The target is a heparin lyase I family protein from an Actinomycetes bacterium.

Target sequence: MTGTSAAPNSSSEMTAAWFSGNYNLAHAGWSNGPVNGQDTWYRVRIRFPSGGLYQPTTGQWNWVVEWHDDNHTMSLNSGAMSISLGVYTDYPIVNNAVGKNPRLALRLAGGNASSPSTYTCQLPSNSLLYGHWYDALFHFVWSKSSTTGLAEWWLDGTQACSVHFPTLYTNPDGTQSYNSFGLYNYRLKASWTSRIDYDNVTIGPSRSSVGG

Starting minibinder: MSDDEFVTLILSDNLQISLDGDILRIHITDDDGSWSLSFPAADLFTIFSPSSDSSDDFVVRLDNITIELEEK

Computed backbone of the complex, before any changes:
Amino acid sequence: MTGTSAAPNSSSEMTAAWFSGNYNLAHAGWSNGPVNGQDTWYRVRIRFPSGGLYQPTTGQWNWVVEWHDDNHTMSLNSGAMSISLGVYTDYPIVNNAVGKNPRLALRLAGGNASSPSTYTCQLPSNSLLYGHWYDALFHFVWSKSSTTGLAEWWLDGTQACSVHFPTLYTNPDGTQSYNSFGLYNYRLKASWTSRIDYDNVTIGPSRSSVGG
Amino acid sequence: MSDDEFVTLILSDNLQISLDGDILRIHITDDDGSWSLSFPAADLFTIFSPSSDSSDDFVVRLDNITIELEEK
Repeated sequence: MTGTSAAPNSSSEMTAAWFSGNYNLAHAGWSNGPVNGQDTWYRVRIRFPSGGLYQPTTGQWNWVVEWHDDNHTMSLNSGAMSISLGVYTDYPIVNNAVGKNPRLALRLAGGNASSPSTYTCQLPSNSLLYGHWYDALFHFVWSKSSTTGLAEWWLDGTQACSVHFPTLYTNPDGTQSYNSFGLYNYRLKASWTSRIDYDNVTIGPSRSSVGG
Repeated sequence: MSDDEFVTLILSDNLQISLDGDILRIHITDDDGSWSLSFPAADLFTIFSPSSDSSDDFVVRLDNITIELEEK
């Protein structure tokens, strides 16, 4: 995420289904953060209806799913980077070529909150399919450690991400944060309707528990 | 929207809750625009009542959700 799109007055958003923390099935309920090394699977089907999505131009974006950092002492509400699945047009393609077509990408952020680690997972295809139900499967090992943390992502059965990464921020006092999963329609402000359809949203401790 | 008729359940200055068949819609309006969320009404309790007896370790299951943004 660049800083140009995060200003509150330049964007609009709606969050449904905001799940605080990462579920730990040993606790069978809402929790405010992962147990160290917690391993969580997320599955969601996503459709962008024809004519119902803001059509981004260069430098524009629309977030679709988010894992928001809920527990570090930076001013997160004013610009902290979340882990997000989004539709982007400013996303660099291999060899720094800038693609003009909107595409899905998973952007990771974590580690030192003052100088965050970032990583972008790319799809093999560089064009968004309107009217199509995407099957998105995510696996995170939630950790501030760059060797323990893991992000994996499949789209329509094709793996697009497998990286060890500090998937949680480290707070200024040395403790680690936690992330909350959310269905999230967030974009640059525009004069037209943005609509995202979701189905089969499932969160669980294993690939089989989410039907993956 | 579909050909189905919405039945308004709650209406105030900033909030409308309505039902179209078994789909619940929550519509919020403020100075900058409007937002809506649609989902099966039967799923309302699943959001607020985590399973305590699941051996499958499912925590959340939601179907047929739409999030729509409209700017003024």

All structures and effects described here come from computation, and none has been measured in an experiment.

## Step 1: Strand and loop positions

The binder receives S52->R, V60->P, N64->S and E68->D. S52 has no stable partner, V60 pairs its backbone with target I203 and rests against it, N64 makes backbone hydrogen bonds to target Y198 and D199, and E68 lies against target T193 and R195.

Predicted affinity falls sharply, and the starting design remains the parent, the design on which the next changes are made. The variant has no reliable pose. Proline lacks the amide hydrogen used in strand pairing, so V60->P is a plausible cause, though it is not tested alone.

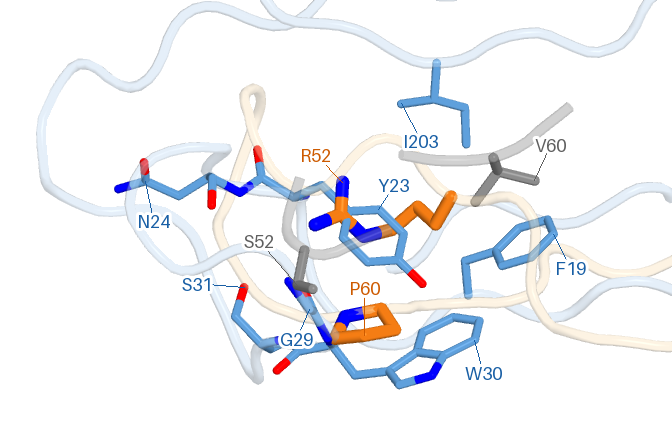
V60->P and S52->R laid onto the parent's pose near target F19, W30 and I203, with old side chains gray, new ones orange and target residues blue. In every panel, a dashed line is a polar contact in that particular model; the discussion ignores those that don't recur across predictions.

## Step 2: Positions 37 and 64

The changes are L37->P and N64->D. L37 sits in a binder strand with no lasting target contact, while the loop residue N64 bonds through its backbone to target Y198 and D199.

The variant ranks worse and is dropped. Its placement on the target is uncertain. Proline may disturb the binder's own sheet, or the new aspartate may be repelled by target D199.

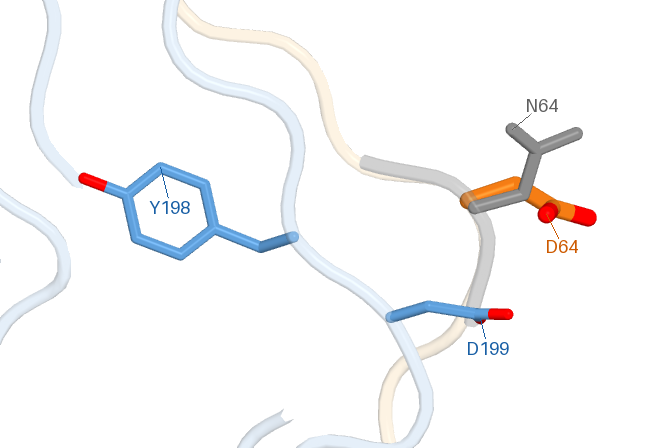
N64->D beside target Y198 and D199.

## Step 3: A loop and the last strand

Here S55->R accompanies E71->P. S55 is a loop residue without a steady partner, and E71, at the end of the binder's last strand, rests on target K189, A190 and S191.

The predicted effect is positive, and both changes enter the parent. R55 grazes target Q38 and P205, while P71 fits against target M14, A190, S191 and W192. A rigid, nonpolar ring probably suits this site, where the old residue had no backbone pairing to lose, but either change could supply the gain.

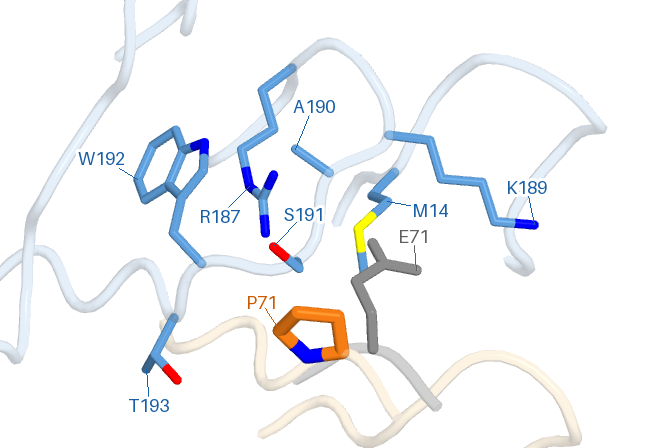
E71->P with target M14 and the loop from K189 to T193.

## Step 4: From the helix to position 63

This step combines F48->G, D56->E, R61->Y and D63->A. The helix residue F48 contacts target T4, D56 brushes target P205, and R61 lightly meets target V201, T202 and S209. D63 hydrogen-bonds to target N200, including its backbone, despite the nearby negative charge of target D199.

The set is computed to be strongly unfavorable and is discarded. No dependable pose emerges. Alanine cannot make the side-chain bonds to target N200, which may outweigh any relief of repulsion, and glycine may also weaken the helix.

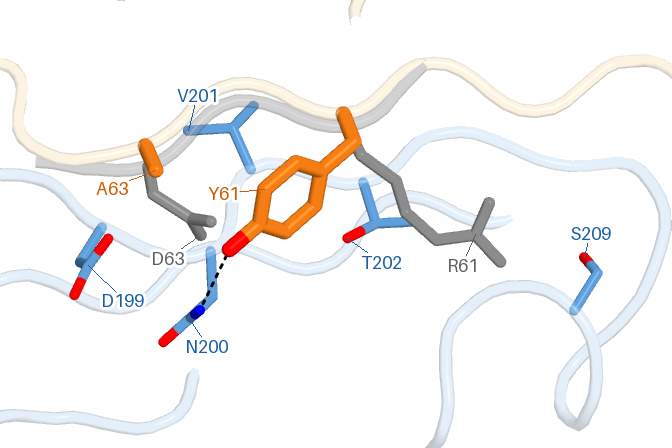
R61->Y and D63->A near target D199, N200, V201 and T202.

## Step 5: Two isoleucines

The binder takes I28->F in a strand and I47->V in the helix. I28 just reaches target A6, and the backbone of I47 hydrogen-bonds to target W18.

Predicted affinity is about unchanged, so the parent stays. The binder shifts, and neither new residue holds a target contact. The two old contacts therefore seem to contribute little.

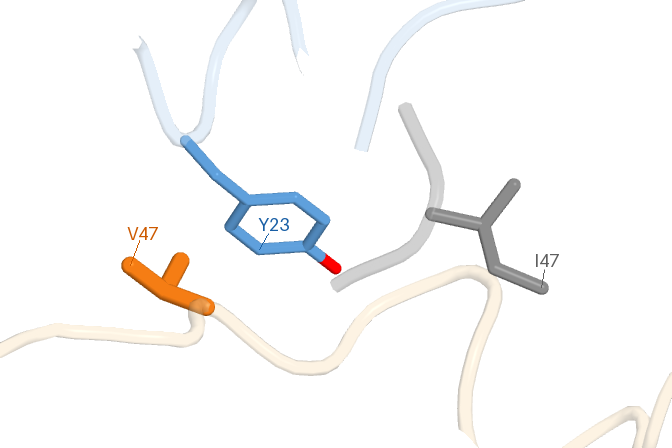
I47->V near target Y23, with the parent laid onto the new pose.

## Step 6: Small and branched side chains

The changes are P50->A, D57->V, R61->G and L69->V. P50 skims target T2, D57 has no regular partner, and R61 is marginally in touch with target V201, T202 and S209. L69 pairs with the backbone of target S194 and contacts target M14, T15, A16, N185 and R187.

Predicted affinity rises, and all four are carried forward. In a shifted pose, V69 keeps target S194, N185 and R187, G61 lies lightly along target N200 to T202, and A50 and V57 have no stable contacts. Binder D63 now presses against target D199, while V60 loses target I203 and L62 loses target W18. These contacts do not readily explain the gain.

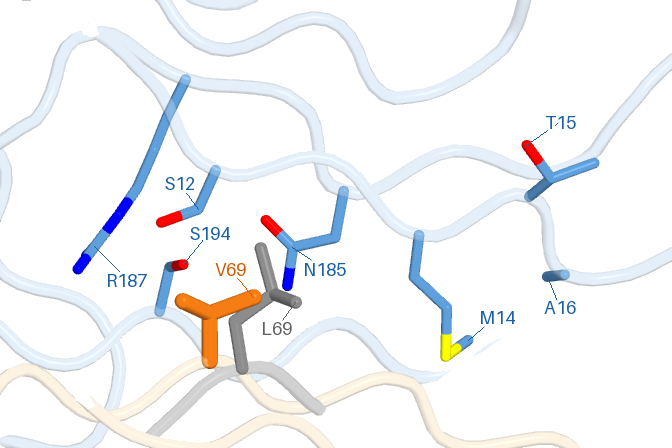
L69->V among target M14, N185, R187 and S194.

## Step 7: Positions 63 and 67

D63->S is paired with I67->L. D63 lies against target D199 and bonds to target N200. I67 nestles among target M14, L183, Y184, N185 and Y198, with backbone bonds to target N185 and I196.

The pair ranks far worse and is not kept. The binder can no longer be placed with confidence. Leucine lacks isoleucine's strand-favoring beta branch and may fit this patch poorly, while serine may fail to replace aspartate's hydrogen bonds.

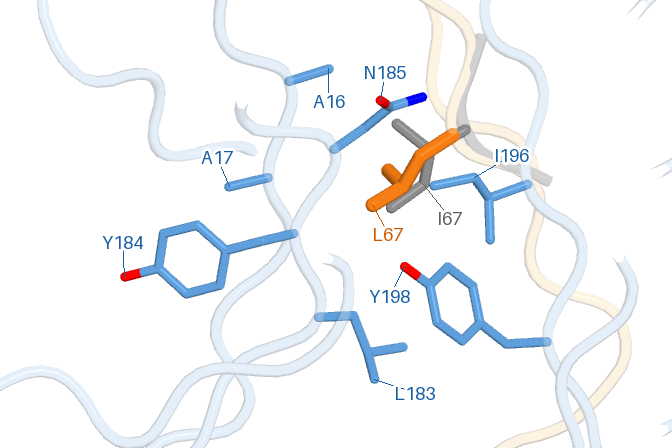
I67->L among target L183, Y184, N185, I196 and Y198.

## Step 8: Positions 58 and 68

Next come F58->E and E68->L. The loop residue F58 covers target I203, G204 and P205, and the strand residue E68 touches target T193 and R195.

The result is computed to be favorable and becomes the parent. The pose shifts: E58 only grazes target I203, V57 settles onto target T40 and I203, and L68 rests on target R195. Leucine may suit the nonpolar stem of that arginine, and V57 may compensate for the lost ring, but the two changes cannot be separated.

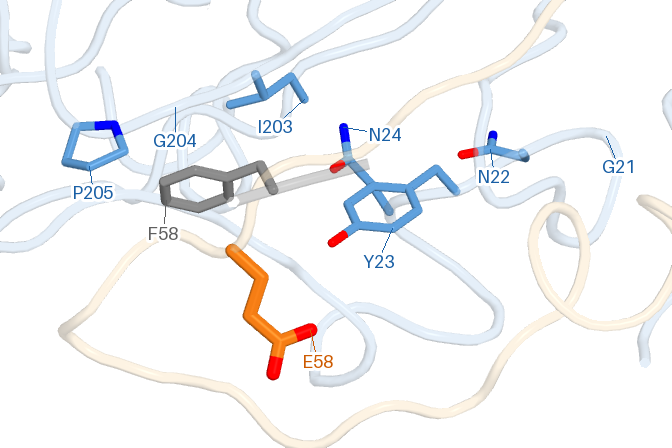
F58->E near target Y23, I203, G204 and P205.

## Step 9: Positions 50 and 68

This step makes A50->L and L68->G. A50 is in a loop with no persistent target contact, and L68 lies on target R195.

The predicted effect is strongly negative, leaving the parent in place. There is no trustworthy pose to inspect. Glycine removes the side chain and makes a strand more flexible, which could loosen the pairing on either side, although the larger residue at position 50 may also contribute.

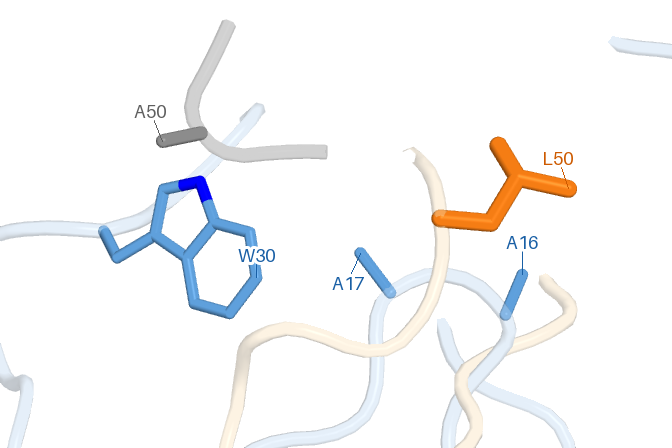
A50->L laid onto the parent's pose near target A16, A17 and W30.

## Step 10: Charged side chains

The binder receives D32->E, G61->K, D63->R and E70->D. D32 forms a salt bridge with target K189, and D63 bonds to target N200 beside target D199. G61 and E70 make glancing contact with target V201 and T193, respectively.

Predicted affinity falls steeply, and the set is dropped. No pose is well defined. Arginine looks like a natural partner for target D199, but it may be unable to reproduce aspartate's short-range bonds to N200. The other changes remain possible causes.

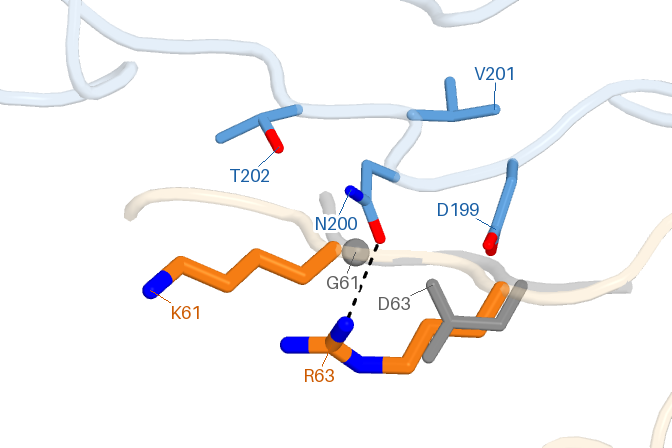
D63->R and G61->K beside target D199 to T202.

## Step 11: Positions 33 and 60

The changes are G33->E and V60->N, both in strands. G33 has no steady partner, while V60 in this parent pairs with the backbone of target I203.

The variant ranks better and is the new parent. E33 forms a salt bridge with target R187, and N60 brushes target V201 and T202. Binder I28, E58 and V59 gain contacts with target M14, P205 and T202, respectively, as V57 leaves target T40 and I203. A second acid facing the target's basic loop is a likely source of the gain, though it is not isolated.

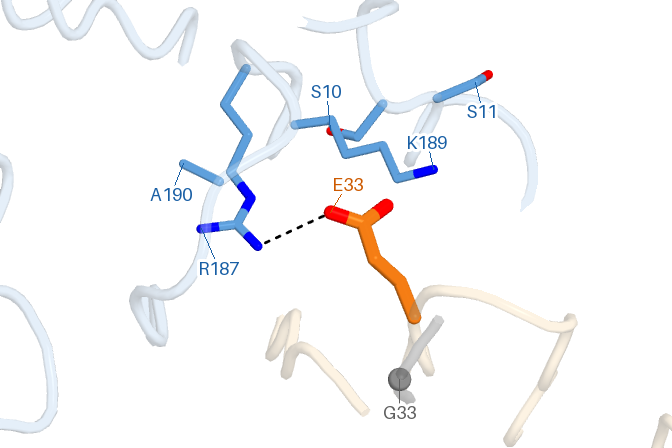
G33->E near target R187, K189 and A190.

## Step 12: Two aspartates

T29->D comes with E58->D. The strand residue T29 makes no consistent target contact, and E58 leans on target P205.

The predicted effect is roughly neutral, and the parent is retained. Neither aspartate holds on to the target. Binder G61 gains a backbone bond to target T202, while I28 loses target M14 and V59 loses target T202. These contacts may be minor, or may offset each other.

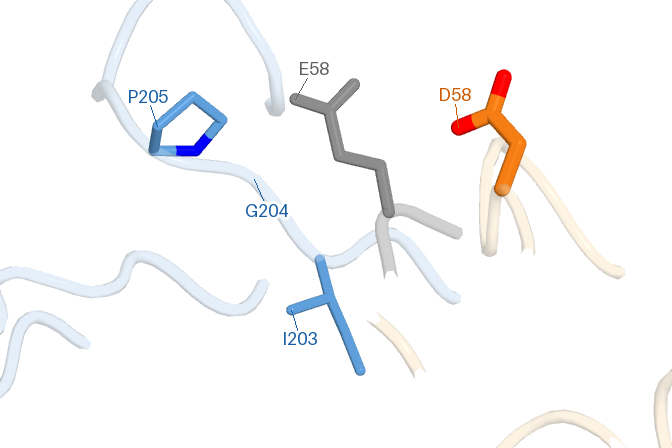
E58->D beside target I203, G204 and P205.

## Step 13: Along the paired strands

This step combines S54->H, L62->F, T66->E and P71->V. S54 skims target N32, and L62 pairs with the backbone of target N200 and V201. T66 touches target R195 and hydrogen-bonds to target D197, while P71 sits on target S191 and W192.

The combination is computed to be highly unfavorable and is set aside. It yields no convincing pose. Glutamate may be repelled by target D197, phenylalanine may be too bulky, or the proline ring may be missed.

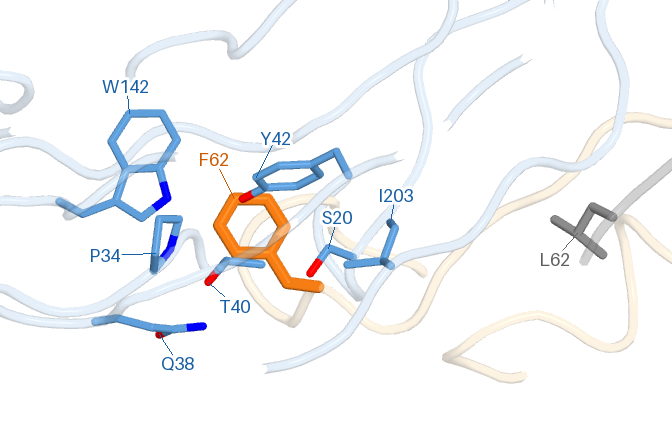
L62->F laid onto the parent's pose near target T40, Y42, W142 and I203.

## Step 14: Positions 33 and 37

E33->K and L37->Y alter the same binder strand. E33 holds the salt bridge to target R187, and L37 just reaches target T15 and A16.

Predicted affinity falls a long way, so neither is kept. The binder's position is unresolved. Lysine would face target R187 and K189 with a like charge, which could explain the loss, given that uncharged glycine is tolerated here. A role for the tyrosine cannot be excluded.

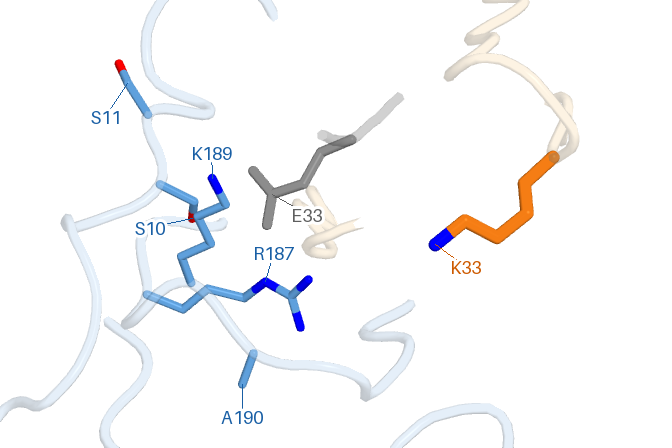
E33->K laid onto the parent's pose near target R187 and K189.

## Step 15: Positions 47 and 54

The binder takes I47->K and S54->Q. Both old residues make only light contact, I47 with target W18 and F19, and S54 with target N32.

This design ranks far below the parent and is discarded. In a shifted pose, K47 meets target W30 and Q54 meets target E13. Binder E33 bonds to target S12, and L37 and R55 reach target M14, but I28, E58 and V59 lose target M14, P205 and T202, respectively. This exchange of contacts does not account for so large a loss.

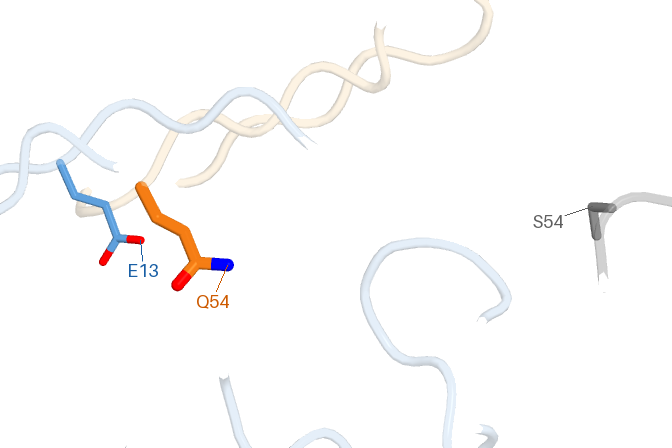
S54->Q beside target E13, with the parent laid onto the new pose.

## Step 16: Positions 47 and 63

Here the changes are I47->Y and D63->E. I47 brushes target W18 and F19, and D63 lies against target D199 while bonding to target N200.

The predicted effect is large and negative, and the parent stands. E63 stays near the like charge of target D199 but loses the bonds to N200. Binder Y47 rests on target W18, and E33, R55 and G61 gain contacts with target S12, Q38 and T202, respectively. One extra methylene probably spoils the bonding geometry while leaving the repulsion, though Y47 may share the responsibility.

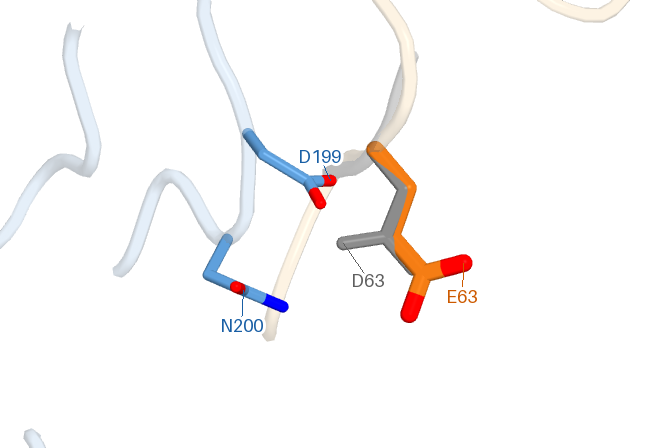
D63->E beside target D199 and N200.

## Step 17: Positions 48 and 59

F48->W accompanies V59->P. F48 has no stable target contact in this parent. V59 touches target F19, T202 and I203 and pairs with the backbone of I203.

The variant ranks about level with the parent and is not adopted. The pose shifts, and P59 contacts target F19, V201 and I203 without the backbone bond. Binder E33, L37 and A50 gain target S12, M14 and F19, respectively, while I28 and E58 lose target M14 and P205. This end of the pairing appears adaptable.

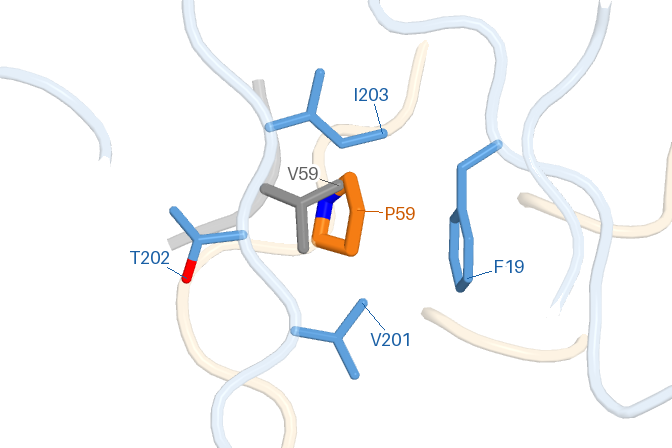
V59->P among target F19, V201, T202 and I203.

## Step 18: Two methionines

The changes are F48->M and P71->M. F48 has no regular target partner, and P71 lies against target S191 and W192.

The pair is computed to be very unfavorable and is dropped. No reliable pose is found. Since position 48 accepts tryptophan, suspicion falls on the loss of proline, although the binder's helix may need an aromatic residue at 48.

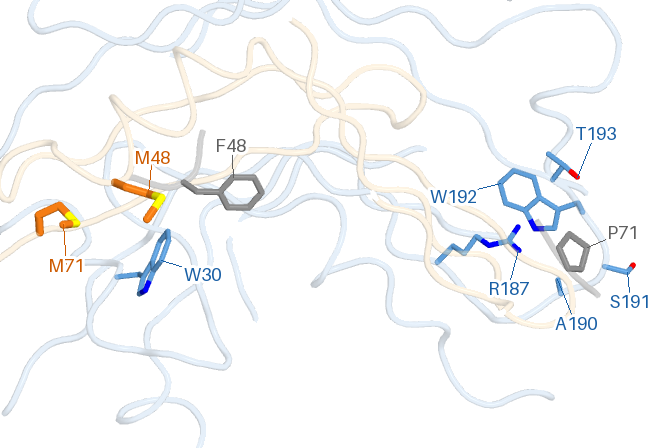
P71->M and F48->M laid onto the parent's pose near target W30, S191 and W192.

## The best design

The parent formed in step 11 is the best overall, with a predicted affinity far above the start and a confidently modelled interface. It carries G33->E, P50->A, S55->R, D57->V, F58->E, V60->N, R61->G, E68->L, L69->V and E71->P.

Final sequence: MSDDEFVTLILSDNLQISLDGDILRIHITDDDESWSLSFPAADLFTIFSASSDSRDVEVNGLDNITILVEPK

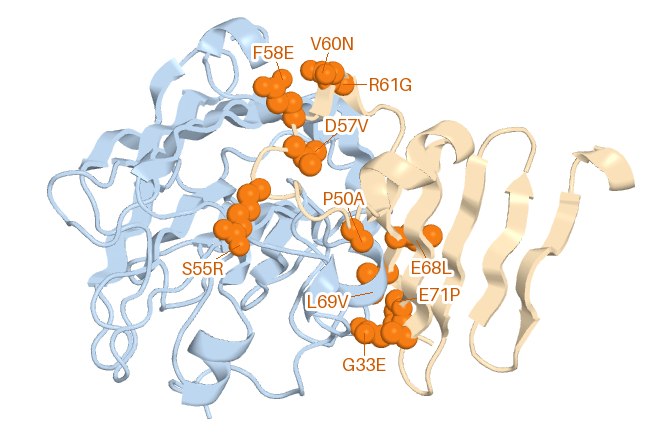
The whole final complex, with the target pale blue, the binder pale orange and side chains that differ from the start as orange spheres.

## What this target wants

The predictions favor a binder whose residues 59 to 69 pair, backbone to backbone, along target S194 to I203. Because every step combines changes, the preferences at single positions are inferences. Nonpolar side chains line much of this stretch: I65 and I67 cover target L183 and Y198, L68 lies on target R195, and V69 meets target N185 and R187. T66 adds a hydrogen bond to target D197. Aspartate is favored at binder position 63, where it bonds to target N200, and every variant that replaces it ranks far worse.

At the target loop from R187 to W192, the predictions favor acids at binder positions 32 and 33, facing target K189 and R187, and proline at 71. The changes to avoid are those seen in poorly ranked designs, notably positive charge at 33, an acid at 64 or 66, lysine or tyrosine at 47, leucine at 67, glycine at 68, and proline at 37 or 60. Backbone effects appear to depend on position, since proline at 59 and glycine at 61 are both tolerated.